Student: The target is a PRC-barrel domain protein from an unclassified Jatrophihabitans, possibly a single domain of it: MDAADLTCELIGRDVLDAAGQRLGRVDSLYRDFDTPDLAFAAVAMIRRGWRRLVFVPLAGATLGEASVMLRCGALLARRAPQVRPGCGLPVEREADLYRHYDIAYRPRERGAARLLTVGQGKHRR

The starting nanobody, numbered sequentially along its chain, is: QVQLQESGGGSVQPGGSLTLSCAASGYTFSLYTMGWFRQAPGKENEGVAAISNLGDITTYADSVKGRFTISRDNAKDTVYLRMNSLKPEDTAIYYCASAIIYTLRPENYHYWGQGTQVTVSS

In silico complex, binder last:
């Protein structure tokens, strides 16, 4: 199953942390430039009354029937870089995201983004 | 280019032991769940064991629990399957495979080895 097939399965799923606490729903999915596989999900959640997209790693995540359970805990995830819905992660914030999760980061030449959108759900108005 | 290469297959008498190895290259091994799968003639591919990317969680098929042990060495980019108390019904081609998510479902695995034959005969 390639990244496109897994993408269709993941978009819109409930996201649970490692202890089963609900974080939100998968809004969009990202791969690292150097691999065809998914690396992060942007999870839609409500923060202080507004919708935000919080980035979480997918390595080791478990699929349930209607959910995906992350390897990381909710506290770590809620402190990760976040953006407003409809915005991608700015390239200058990629290093902070990777460092937040202890993933090695190598910037691309000419300021190109390392995280590439693979799929996204429909945004609410 | 991702490559997975199994080794350690062979023939053994019932009750015997074998250890399979799978060497990975071409990707960052420590980001991937590794699984062992097997296919006997005329049967569907079945999940045997899975180990999480960091090695801290393992899952086994009921038919092999207590007899098989999956392990990994992220410094050597290698996953192992130690098989003890082998039975004739364990006869199959064994495949290693990689996935980003932690699963025993073969359809969720992106990269596959070529397979190694294990034969348990009386």
């Amino acid at each position: 199953m390639d990244a496109a097939d897994l993408t269709c399965e993941l978009i819109g799923r409930d996201v649970l942390d490692a202890a089963g606490q609900r974080l939100g729903r998968v809004d969009s999915l990202y791969r690292d430039f150097d691999t065809p596989d998914l690396a992060f999900a942007a999870v839609a959640m409500i923060r202080r009354g507004w919708r935000r997209l919080v980035f979480v790693p997918l390595a080791g995540a478990t699929l349930g029937e209607a959910s995906v359970m992350l390897r990381c805990g909710a506290l770590l995830a809620r402190r990760a870089p976040q953006v407003r819905p409809g915005c991608g992660l700015p390239v200058e914030r990629e290093a902070d995201l990777y460092r937040h999760y202890d993933i090695a980061y190598r910037p691309r030449e000419r300021g190109a983004a390392r995280l590439l959108t693979v799929g996204q759900g429909k945004h609410r108005r | 280019q991702v490559q997975l290469q199994e080794s350690g297959g062979g023939s053994v008498q019932p009750g015997g032991s074998l250890t399979l190895s799978c060497a990975a290259s071409g990707y960052t091994f420590s980001l991937y769940t590794m699984g062992w799968f097997r296919q006997a003639p005329g049967k569907e591919n079945e999940g045997v064991a899975a180990i999480s990317n960091l090695g801290d969680i393992t899952t086994y098929a009921d038919s092999v629990k207590g007899r098989f042990t999956i392990s990994r060495d992220n410094a050597k980019d290698t996953v192992y399957l130690r098989m003890n108390s082998l039975k004739p019904e364990d006869t199959a081609i064994y495949y290693c495979a990689s996935a980003i998510i932690y699963t025993l479902r073969p359809e969720n695995y992106h990269y596959w080895g070529q397979g190694t034959q294990v034969t348990v005969s009386s």

Where does it sit?

Tutor: CDR3 lies along target residues L58 to L63 and reaches the target's M1 and L6. CDR1 meets target T35 and D37, and CDR2 meets target R71. All structures and effects here are computed, and none has been confirmed by experiment. We compare each mutant with the parent, the best design so far.

Student: What does A99V+I101V+Y111F do in CDR3?

Tutor: A99 has no stable contact, I101 rests on target L6, A61 and L63, and Y111 hydrogen-bonds to target D37. The mutant is predicted to bind better and becomes the parent. V99 grazes target L6, V101 keeps L6 and L63, and F111 rests on target P36. Binder Y102 gains a backbone hydrogen bond to target L63, so the loop may sit more snugly, though the credit is shared.

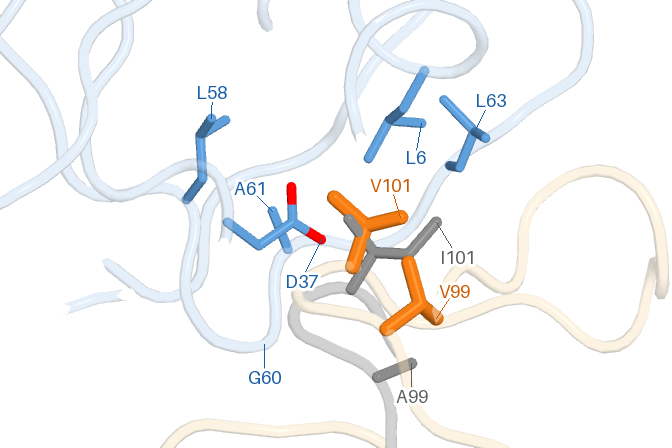
I101V and A99V near target L6, A61 and L63, with old side chains gray, new ones orange and target residues blue. Here and below, any dashes link polar atoms that lie close in one sampled model; the text goes by what most predictions agree on, which may be fewer bonds.

Student: And Y109D+H110G?

Tutor: In CDR3, Y109 brushes target M1, and H110 lies against target D2, A3 and L6. The pair is predicted to diminish binding sharply, leaving no reliable pose. Glycine removes packing and aspartate brings charge near an acidic stretch, so either could be responsible.

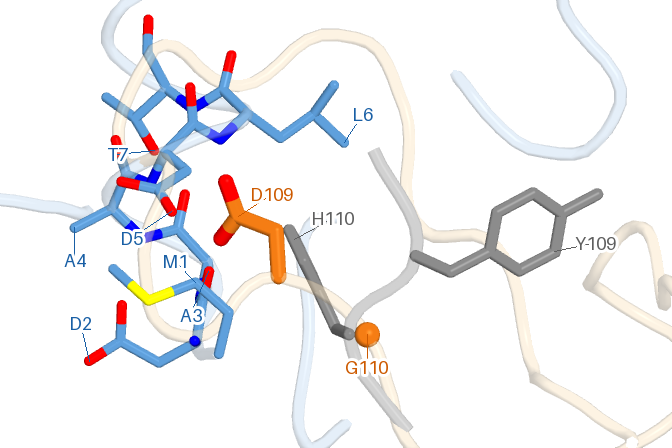
H110G and Y109D overlaid on the parent's pose, by target M1, D2, A3 and L6.

Student: What about T103I+H110K?

Tutor: Binder T103, also in CDR3, only skims target L63, while H110 has the contacts just described. This mutant comes out ahead in the prediction and is the new parent. Binder I103 packs against target L63, and K110 shifts to target D37. Added hydrophobic contact and a positive charge near an acid are both plausible reasons.

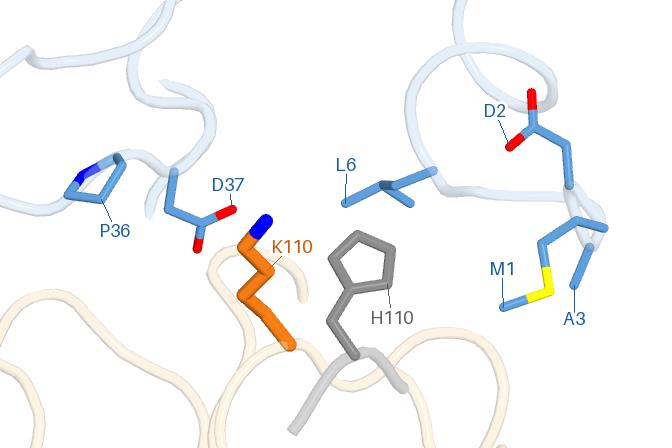
H110K with target D2, A3, L6 and D37.

Student: How does T28R fare in CDR1?

Tutor: T28 makes no lasting contact with the target. The swap is predicted to be beneficial, so it is carried forward. R28 lies against target A104 and hydrogen-bonds to its backbone, probably because arginine spans a gap that threonine cannot.

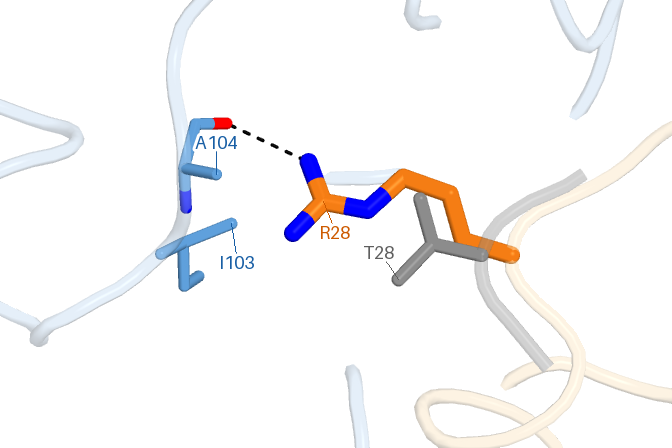
T28R beside target I103 and A104.

Student: What happens with Y27L+S52N+R105D?

Tutor: Y27 in CDR1 rests on target T35, S52 in CDR2 grazes target R71, and R105 in CDR3 forms a salt bridge with target E9. The mutant falls far behind in the prediction, with no dependable placement. Aspartate would repel E9, although the other swaps may contribute.

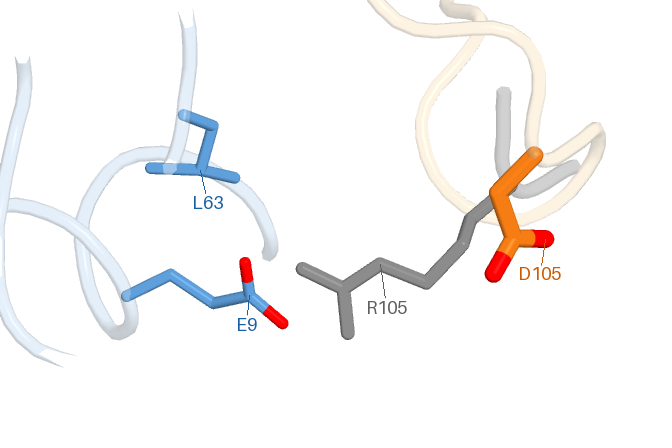
R105D with target E9 and L63.

Student: And L31T+Y102S+R105F?

Tutor: L31 in CDR1 touches target A59. Y102 rests on target T62, its backbone bonded to target A61 and L63, and R105 pairs with target E9. Predicted binding is much worse, and the pose is unresolved. Two side chains shrink and a charge disappears, so the cause is hard to assign.

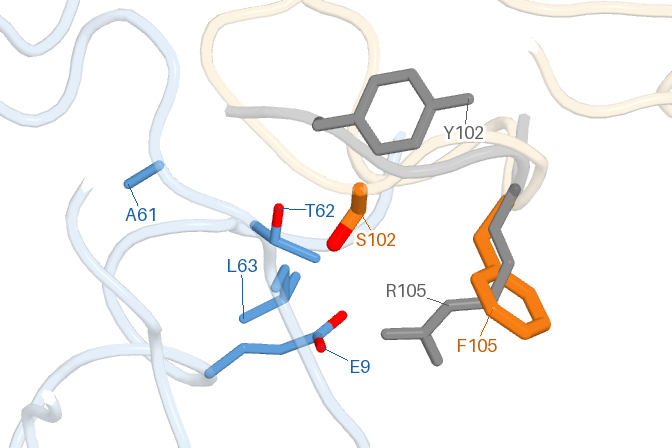
Y102S and R105F overlaid on the parent's pose, by target E9, A61, T62 and L63.

Student: What does R28F do?

Tutor: R28 holds target A104 through packing and a hydrogen bond. The swap is predicted to be strongly deleterious. F28 only brushes target T35, A104 and R114, and binder Y32 loses its hydrogen bond to target D37. Phenylalanine's side chain cannot donate a hydrogen bond, so bulk alone seems insufficient here.

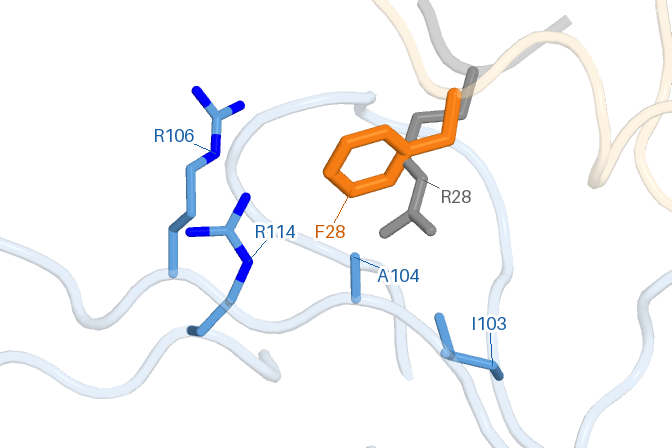
R28F near target I103, A104, R106 and R114.

Student: How about I100N in CDR3?

Tutor: I100 nestles against target L58 and A59, and its backbone bonds to target G60. Asparagine is predicted to diminish binding greatly, and no trustworthy pose emerges. A polar amide probably suits this hydrophobic patch poorly.

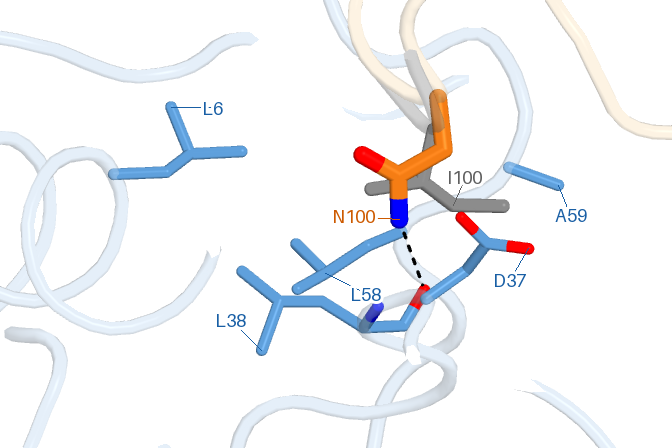
I100N among target L6, D37, L38, L58 and A59.

Student: And I100R+E107M?

Tutor: Besides that same I100, this changes CDR3's E107, which rests on target A4. The mutant is predicted to bind far worse, again without a settled pose. Burying arginine against target L58 would be costly, which fits the asparagine result, but E107M is not tested alone.

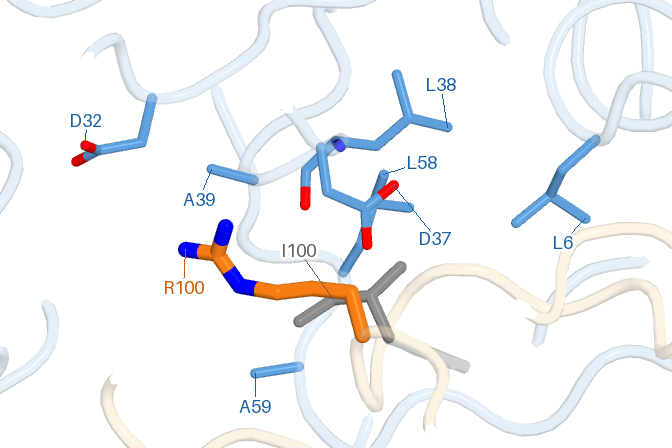
I100R overlaid on the parent's pose, near target D37, L38, L58 and A59.

Student: What comes of L31F+V101I+E107V?

Tutor: L31 contacts target A59, V101 contacts target L6 and L63, and E107 contacts target A4. The combination comes out behind in the prediction. F31 moves to target I103, while I101 and V107 keep their partners. Binder contacts from R28, Y32 and L54 are lost, suggesting that extra bulk shifts the fit.

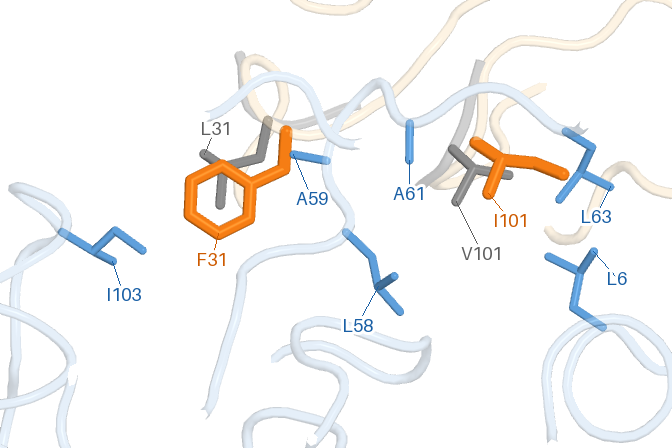
V101I and L31F with target L6, A59, L63 and I103.

Student: What about L54R+D56L+Y102F?

Tutor: In CDR2, L54 leans on target R71 and D56 forms a salt bridge with it, while Y102 lies along target A61 to L63. The prediction puts this mutant far behind, with no credible pose. Removing an acid and adding arginine beside target R71 probably creates repulsion, but losing the tyrosine hydroxyl could also matter.

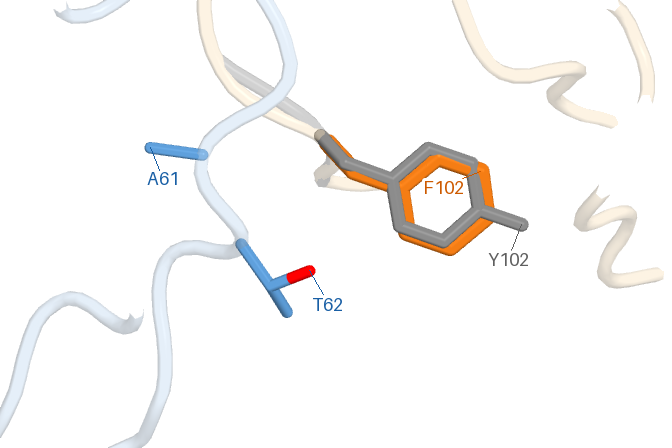
Y102F overlaid on the parent's pose, beside target A61 and T62.

Student: And L54W?

Tutor: L54's partner is target R71. The swap is predicted to be deleterious. W54 still packs there and binder N53 gains a hydrogen bond to R71, but binder R28 loses its packing on target A104. The large ring may nudge the nanobody, though the contacts do not clearly explain the loss.

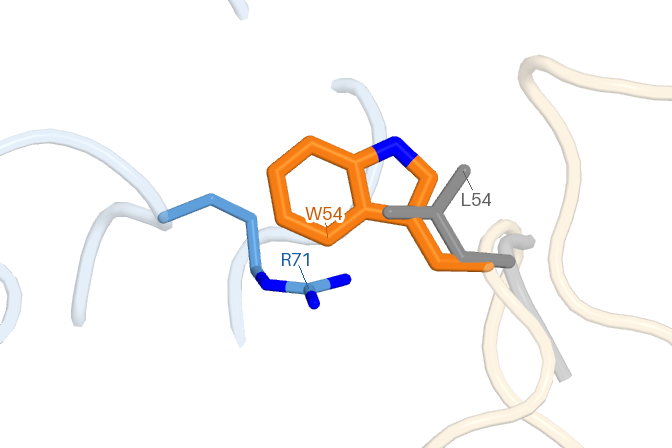
L54W beside target R71.

Student: What does F111S do?

Tutor: F111 now lies against target T35 and D37. Serine is predicted to be neutral, and the parent stays. S111 just grazes target P36, while binder I100 picks up contacts with target D37 and some others are lost. The ring appears dispensable, perhaps because I100 compensates.

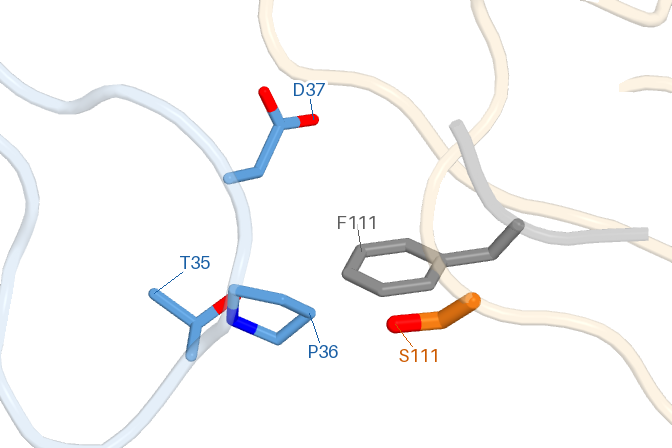
F111S with target T35, P36 and D37.

Student: How does R105S fare?

Tutor: R105 supplies the salt bridge to target E9. This mutant is predicted to bind much worse. S105 makes no persistent contact, and contacts in CDR1 and CDR2 slip too. The charge pair seems to be an anchor, consistent with the aspartate and phenylalanine mutants.

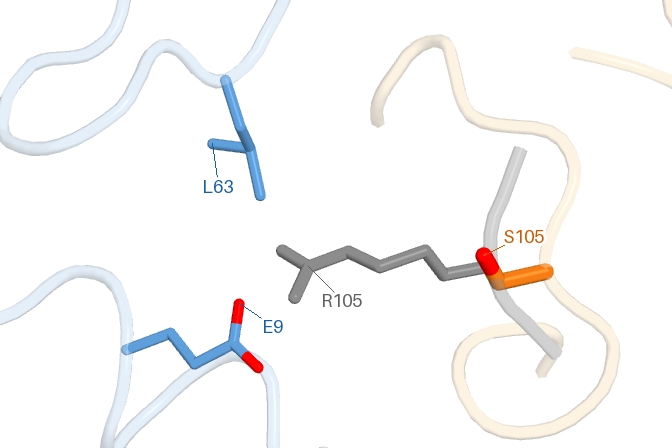
R105S near target E9 and L63.

Student: And V101I by itself?

Tutor: V101 sits against target L6 and L63. Restoring isoleucine is predicted to diminish binding. I101 adds target A61, but binder L31 leaves target A59, and binder Y32 trades target D37 for T35. The extra carbon may displace the loop, so more local contact need not mean a better fit.

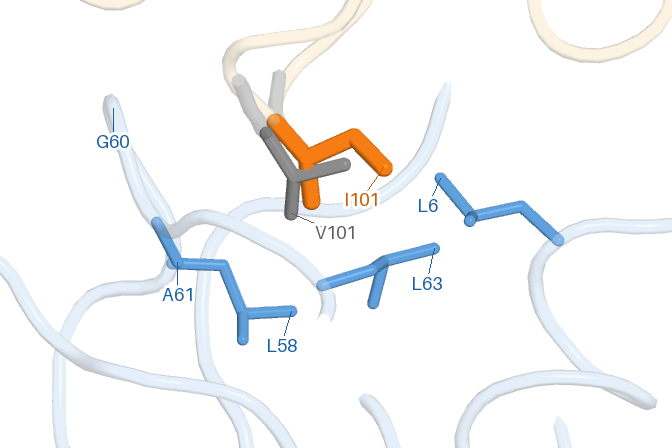
V101I among target L6, L58, A61 and L63.

Student: What about Y102S alone?

Tutor: Y102 packs against target T62 and makes backbone bonds to target A61 and L63. Serine is predicted to be highly deleterious, with no convincing pose. It could form the same backbone bonds, so the tyrosine side chain probably helps hold this segment in place.

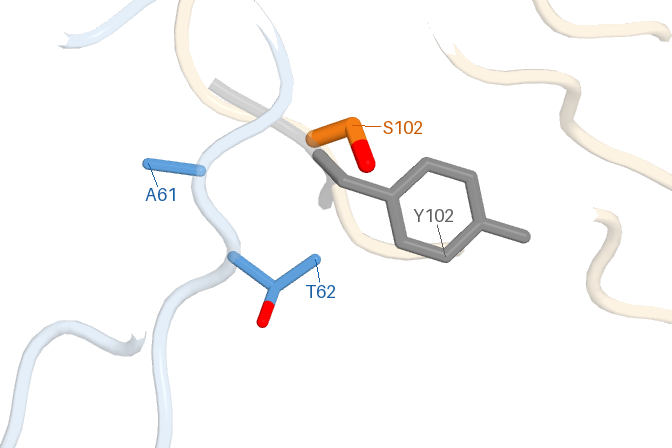
Y102S beside target A61 and T62.

Student: Which design is best overall?

Tutor: The parent carrying T28R+A99V+I101V+T103I+H110K+Y111F. It is predicted to bind far better than the start, with moderate confidence in its interface. Its sequence is: QVQLQESGGGSVQPGGSLTLSCAASGYRFSLYTMGWFRQAPGKENEGVAAISNLGDITTYADSVKGRFTISRDNAKDTVYLRMNSLKPEDTAIYYCASVIVYILRPENYKFWGQGTQVTVSS

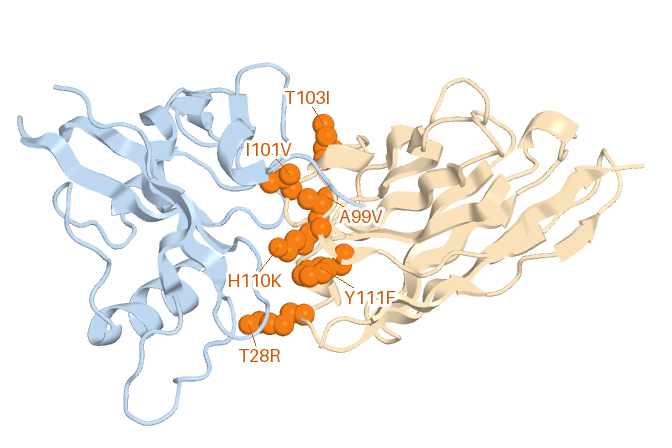
The final complex, with the target pale blue, the binder pale orange and side chains that differ from the start as orange spheres.

Student: So what does this target want from a binder?

Tutor: The predictions favor a CDR3 that pairs its backbone with target G60, A61 and L63. It needs a hydrophobic I100 against target L58 and A59, a compact V101 against target L6 and L63, and Y102 over target T62. Around that core, they favor arginine at binder 105 for target E9 and at binder 28 for the backbone of target A104. Binder I103, K110 and the D56 salt bridge to target R71 also look useful, but are only tested in combinations. Position 111 tolerates a small residue.

The predictions argue against polar side chains at binder 100, serine at 102, giving up either arginine, and extra bulk at 54 or 101.